# Shaping a minibinder against immunity protein 50

The starting design is a 93-residue minibinder that rests a helix and a strand against its target, immunity protein 50 of a polymorphic toxin system from Burkholderiaceae (possibly one domain of it). All structures and binding changes here come from computer predictions, not from experiments.

Target: MNDLKAFNQFHDWYLDTVHVSKESETLTLGLYLQERRALVSFIGINRCALQDFGLQNIVYRIEPLNPGSPQYETAQQILAKAQRWTDSHPSNIARLFSTCGAEVIVEFNSIEITMESADSGEISKAGT

Starting design: HSRIWAALGGPRTVRLEVGDRAVTVPATVIPDPERDRAYVTIEAEALSDEELNAFMRGPGVVTFPDGTVARADLYRITVDNITFVAAPLPPRR

Structure prediction before any mutation:
């Protein structure tokens, strides 16, 4: 999980969406900054924790946690209160924390980021 | 007709530009002529943090080996890969 340089790109983005799907085993975070929107999907999740989600959530960092670090162990303690979906134990843990608002901790297998910018080739519809 | 996209499929080297930055990288191109576009996938390591930041803030340009130039919008990032949507540039005149 060490090669997720895109995590460093969400500083000062706003989080306004948290969607959990049992059927696809995903946690999806909707982030925006001005006219740009990104979906950060954690896939193969087993446990997650969400705290302090408000109407305004200003992301400080989305970060992977290194196994064996104090931060990883703290995240495991928080997740110990969460219900597991399966007996599997994904080893990847990520944390979103904010200067204002939400904290998210998720145990997952993989991650995908999708940009929801306008379709390429779409011309402005301001004309007649 | 989006015939140019069908001819661009498969592995090839492309030039990606955004802002004042440029990189030439291997890519896998998957045409979608019905939507007048193609998907351009590169290894995630091929972009610097600064290039990725720039593409996350707005579209760039992709140039294919045959000289075709298209708008490039960042579409998907995984641990291993970054995918762009290539589409015709808007008119400039």

Residues belong to the binder unless marked as the target's. On the binder's second helix, L52 lies against target K5 and A6, N53 hydrogen-bonds to target Q9, and M56 nestles against target Q9 and F10. The fifth strand pairs with a target strand through backbone hydrogen bonds, Y75 to target M115 and I77 to target I113. Between them, R76 forms a salt bridge with target E112.

Each variant is compared with the reference, the best design so far, and only a predicted gain is carried forward.

## 1. Positions 77, 79 and 91

Problem: What do I77->V, V79->Q and P91->E do?

Solution: Predicted binding is essentially unchanged. Valine keeps the backbone pairing but, being one carbon smaller, loses isoleucine's packing against target A6 and I113. Loop residue Q79 settles against target I111, perhaps compensating, while E91 makes no lasting contact.

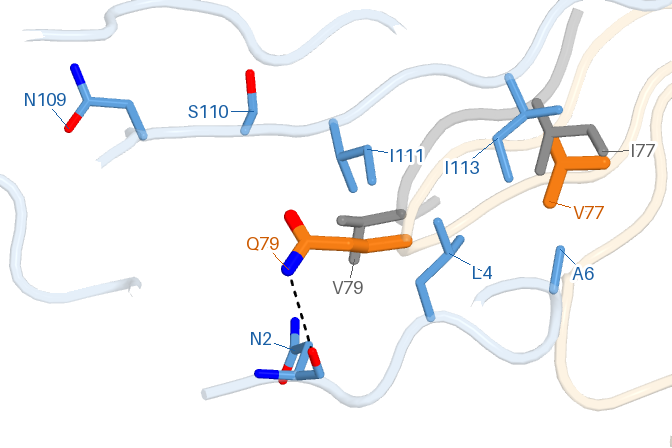
I77->V and V79->Q, with old side chains in gray, new ones in orange, and target residues including A6, I111 and I113 in blue. These views use one predicted model apiece and draw its polar contacts as dashes; the description keeps to bonds found in a majority of the models.

## 2. Positions 55, 73 and 76

Problem: How do F55->Y, D73->L and R76->Y fare?

Solution: They give a predicted loss. The binder adopts a different pose, with Y76 against target T17 and H19, and positions 55 and 73 no longer graze target R36. Neutral tyrosine cannot replace the salt bridge to target E112, which may have helped position the strand.

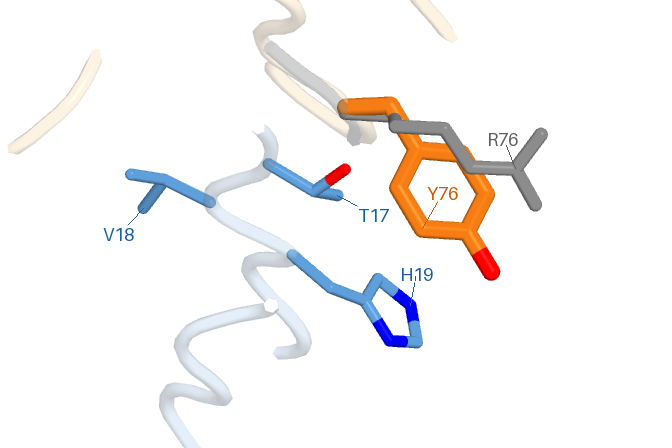
R76->Y near target T17, V18 and H19, with the old binder laid onto the new pose.

## 3. Positions 55, 77 and 86

Problem: What follows from F55->I, I77->R and A86->L?

Solution: A large predicted loss follows, with no reliable binding pose. Positions 55 and 86 had little or no contact, so suspicion falls on putting a charged arginine where I77 met the nonpolar target A6 and I113.

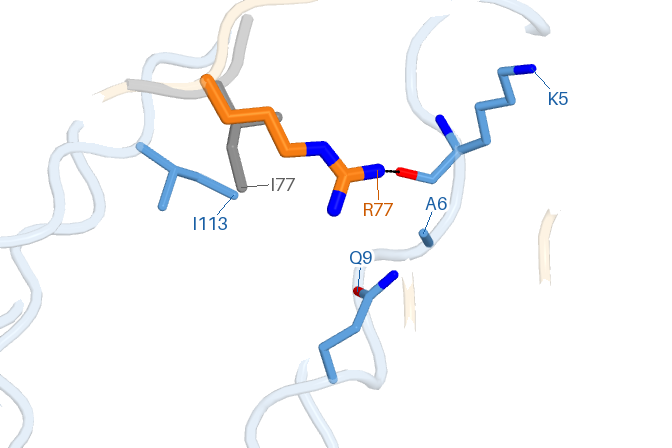
I77->R beside target K5, A6, Q9 and I113.

## 4. Position 85

Problem: What does V85->N do alone?

Solution: The prediction holds steady. Neither valine nor the polar asparagine makes a lasting target contact from this spot on the sixth strand.

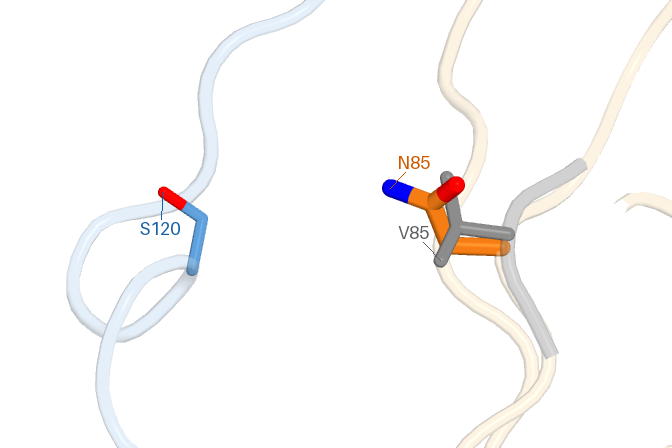
V85->N shown with target S120.

## 5. Positions 76, 77 and 85

Problem: What about R76->P, I77->A and V85->R?

Solution: The predicted loss is large, and the binder's placement becomes uncertain. Proline removes the charge that paired with target E112 and generally distorts strands, while alanine offers target A6 and I113 little to pack against. Either could contribute.

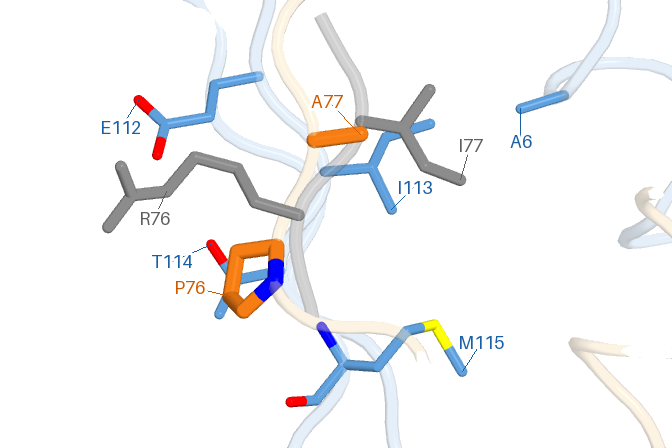
R76->P and I77->A near target A6, E112 and I113, with the variant laid onto the earlier pose.

## 6. Positions 56, 85 and 87

Problem: How does the design respond to M56->Q, V85->H and A87->Q?

Solution: It suffers a large predicted loss, and no dependable pose emerges. Of the three, only M56 had steady target contacts. Polar glutamine may suit the ring of target F10 less than methionine does, though the sixth-strand substitutions could also disturb the fold.

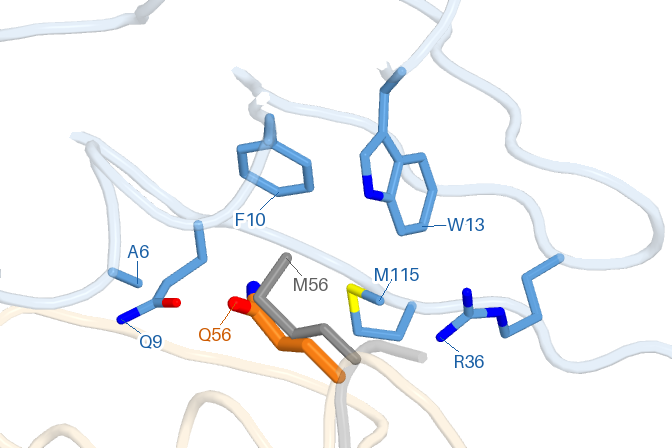
M56->Q among target Q9, F10, W13 and R36.

## 7. Positions 45, 53 and 56

Problem: Where do E45->D, N53->E and M56->R lead?

Solution: They lead to a large predicted loss, leaving the pose unresolved. E45 only brushed target K5, but N53 and M56 both held target Q9. Arginine at 56 would bring positive charge near target F10 and R36, a plausible mismatch.

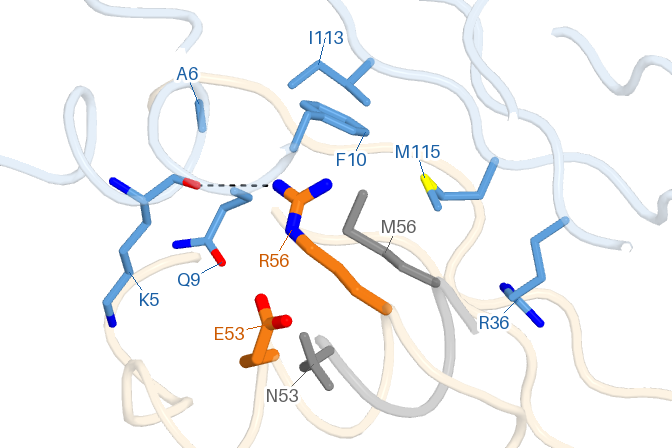
M56->R and N53->E near target Q9, F10 and R36.

## 8. Position 59

Problem: What is the effect of P59->V?

Solution: This is a predicted gain. Proline had no stable contact, whereas valine ties this loop to target S124 through backbone hydrogen bonds. Valine has the backbone NH that proline lacks, which may enable the pairing. D73 also gains hydrogen bonds to target S117 and A118. V59 enters the reference.

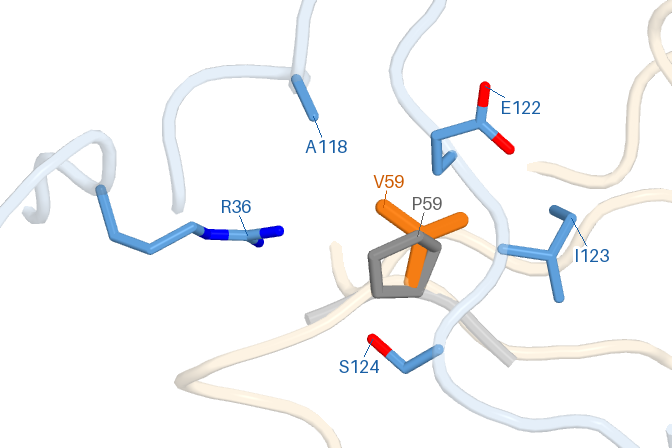
P59->V beside target E122, I123 and S124.

## 9. Positions 73, 78 and 79

Problem: What happens with D73->N, T78->Y and V79->D?

Solution: Together they bring a predicted gain. The broad ring of Y78 lies against target E112, which threonine scarcely reached, and the D79 backbone bonds to target D3. These contacts apparently help outweigh losing D73's salt bridge to target R36 and its bonds to target S117 and A118. All three substitutions are kept.

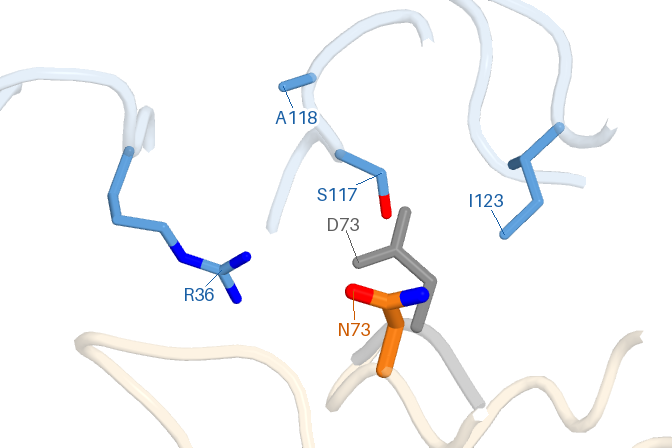
D73->N near target R36, S117 and A118.

## 10. Positions 1, 18 and 51

Problem: How do H1->S, V18->I and E51->L compare with the reference?

Solution: The result is a predicted gain, and all three carry forward. On the first strand, the longer I18 reaches target S124, while S1 and L51 stay off the interface. I77 also recovers packing against target I113, lost in the previous step. The individual contributions cannot be separated.

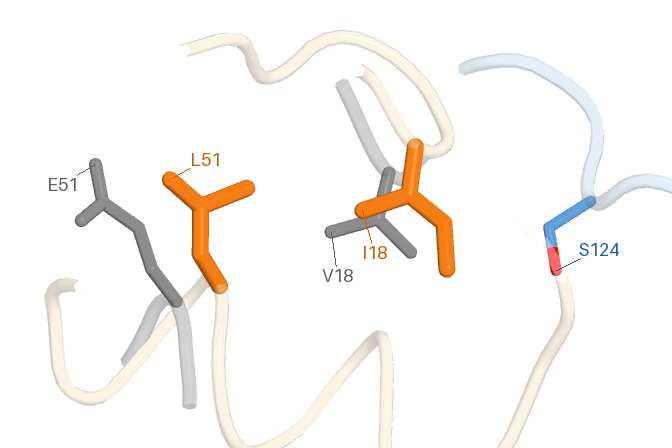
V18->I and E51->L shown with target S124.

## 11. Positions 53, 71 and 80

Problem: What comes of N53->Q, R71->N and D80->R?

Solution: A predicted loss results. Each gives up hydrogen bonding: position 53 to target Q9, 71 to the backbone of target D119, and 80 to the backbone of target N2 and D3. Aspartate can accept bonds from backbone NH groups, which may matter more than its repulsion from target D3.

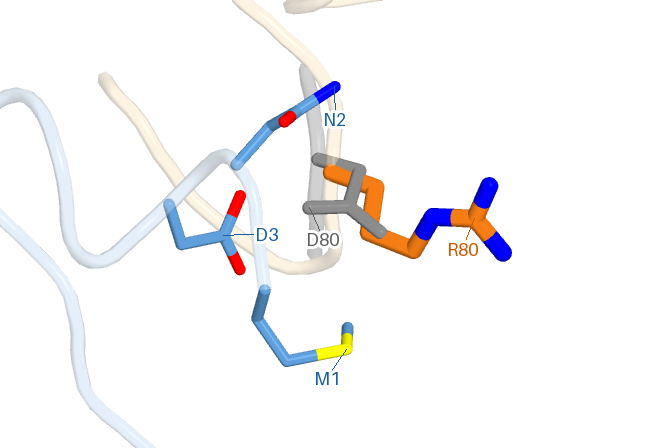
D80->R beside target M1, N2 and D3.

## 12. Positions 20, 73 and 75

Problem: How do D20->A, N73->L and Y75->F play out?

Solution: They produce a large predicted loss. A20 lets go of target A126, and leucine cannot make N73's side-chain hydrogen bond to target A118, although F75 stays paired with target M115. I18 and V59 also lose contacts with target S124, suggesting a looser hold on the target's tail.

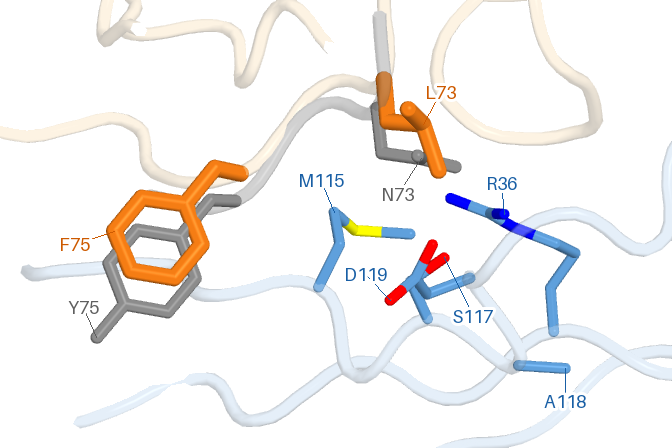
Y75->F and N73->L near target M115, S117 and A118.

## 13. Positions 46, 49 and 71

Problem: What do A46->D, D49->E and R71->P change?

Solution: The prediction shows a large loss, and the pose shifts. E49 reaches target K5 and D46 has no steady partner, while P71 drops the hydrogen bond to target D119. Proline may also bend the fifth strand, which could explain why I18, N53 and V59 shed contacts too.

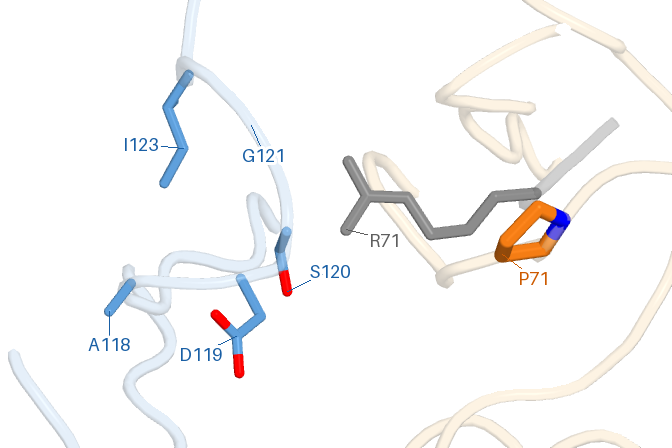
R71->P near target A118, D119 and S120.

## 14. Positions 19, 53 and 77

Problem: What is the verdict on G19->N, N53->E and I77->F?

Solution: It is a large predicted loss. N19 remains peripheral, but E53 loses the hydrogen bond to target Q9. F77 retains its backbone pairing while its side chain trades target D3 and I113 for target A6, hinting that a bulky ring fits poorly here.

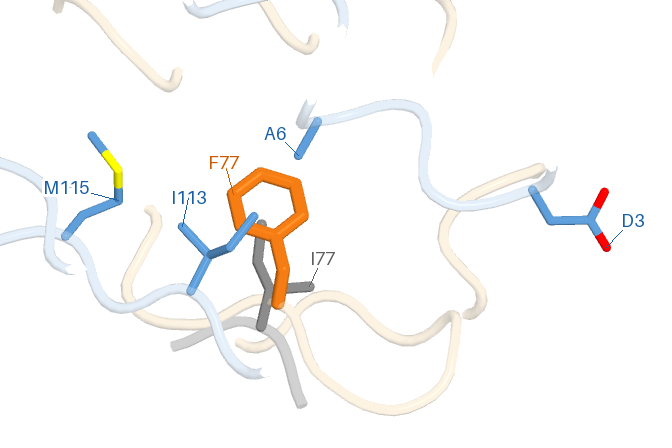
I77->F among target D3, A6, I113 and M115.

## 15. Position 79

Problem: How does D79->L fare by itself?

Solution: This single substitution causes a large predicted loss. Leucine leans on target N2, but its backbone no longer bonds to target D3, and neighboring D80 loses its bond to target N2. Aspartate may favor a loop shape that aligns these bonds.

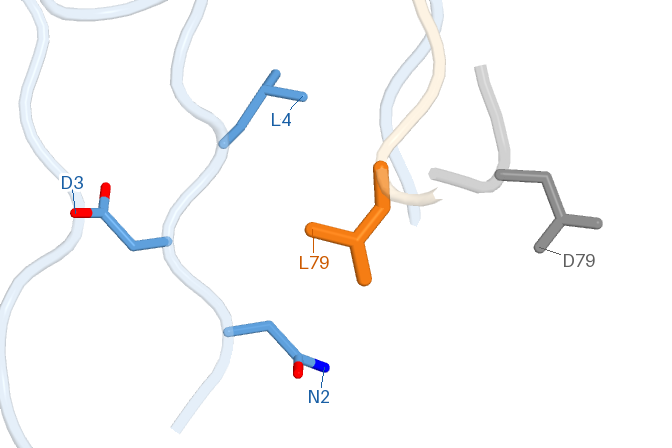
D79->L near target N2, D3 and L4, with the old binder laid onto the new pose.

## 16. Positions 49, 57 and 75

Problem: What results from D49->H, R57->Q and Y75->F?

Solution: The variant takes a large predicted loss. H49 meets target K5, but the shorter Q57 misses the backbone of target Q9, and A44 loses its bond to target K5. F75 still pairs with target M115, so the contacts reveal no role for the missing hydroxyl.

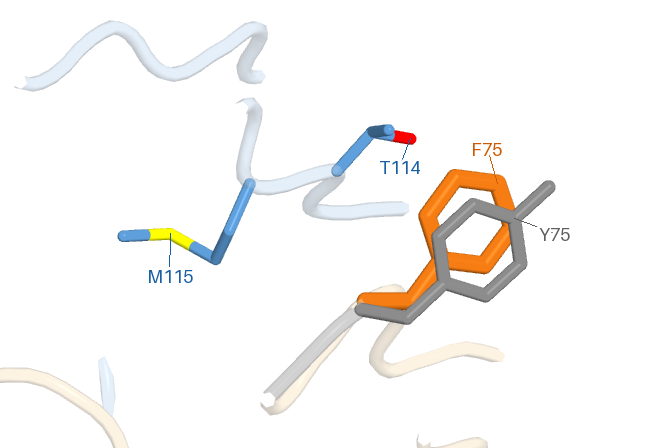
Y75->F beside target T114 and M115.

## 17. Positions 20, 75 and 80

Problem: Where do D20->M, Y75->N and D80->W leave the design?

Solution: They leave it with a predicted loss. M20 extends its packing to target G127, and N75 preserves the strand pairing. W80 still covers target M1 and N2 but lacks aspartate's bonds to the target backbone, a possible cause shared with R80.

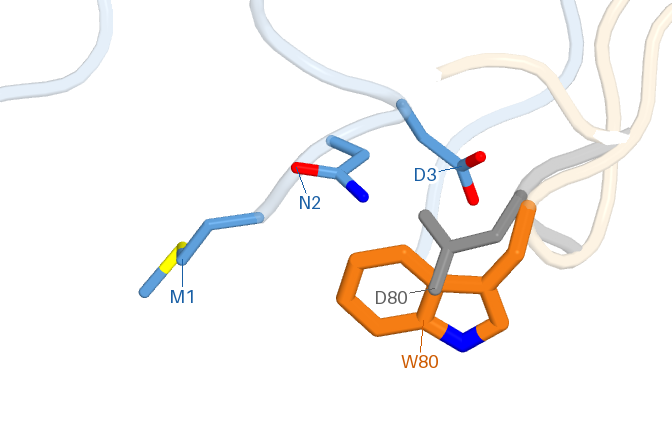
D80->W beside target M1, N2 and D3.

## 18. Positions 52, 76 and 78

Problem: What do L52->W, R76->Y and Y78->H deliver?

Solution: They deliver a large predicted loss, without a trustworthy pose. Tryptophan may crowd leucine's site against target K5, A6 and Q9. The other substitutions replace both partners of target E112, removing the arginine that formed its salt bridge.

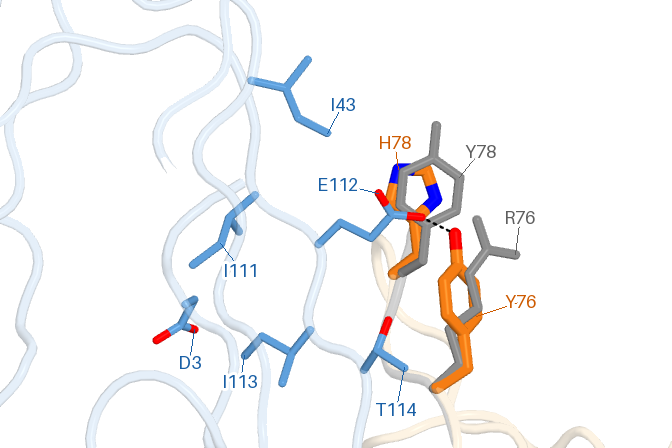
R76->Y and Y78->H near target I111, E112 and T114.

## What this target wants

The best design is variant 10, a large predicted gain over the start. It carries H1->S, V18->I, E51->L, P59->V, D73->N, T78->Y and V79->D, and its interface is modelled with confidence.

Final design: SSRIWAALGGPRTVRLEIGDRAVTVPATVIPDPERDRAYVTIEAEALSDELLNAFMRGVGVVTFPDGTVARANLYRIYDDNITFVAAPLPPRR

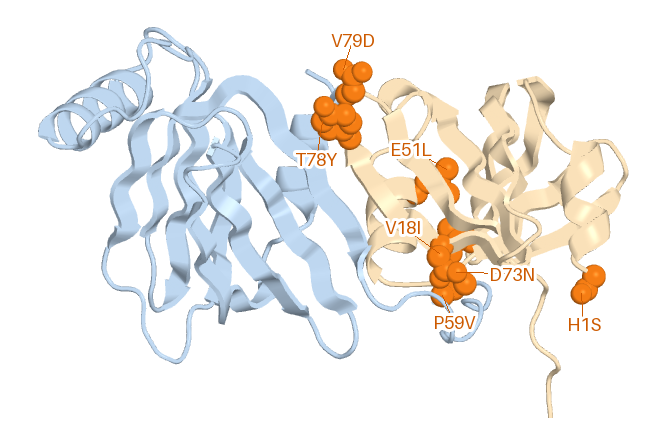
The final complex, with the target in pale blue, the binder in pale orange, and side chains that differ from the start as orange spheres.

The predictions favor a binder strand paired with target I113 and M115, carrying a medium-sized branched side chain at 77, with positive R76 and aromatic Y78 meeting target E112. On the helix, they favor nonpolar L52 and M56 against target A6 and F10 respectively, and hydrogen-bonding N53 and R57 at target Q9.

They also favor holding both ends of the target. D79 and D80 engage its first residues, while I18, V59, R71 and N73 gather its tail through packing and hydrogen bonds. The evidence is cleanest for valine over proline at 59 and aspartate over leucine at 79, since the other preferences are inferred from grouped substitutions.

The predictions argue against proline in the pairing strand, charge or an aromatic ring at 77, polar side chains at 56, and giving up the hydrogen bonds at 53 and 80 or the salt bridge at 76.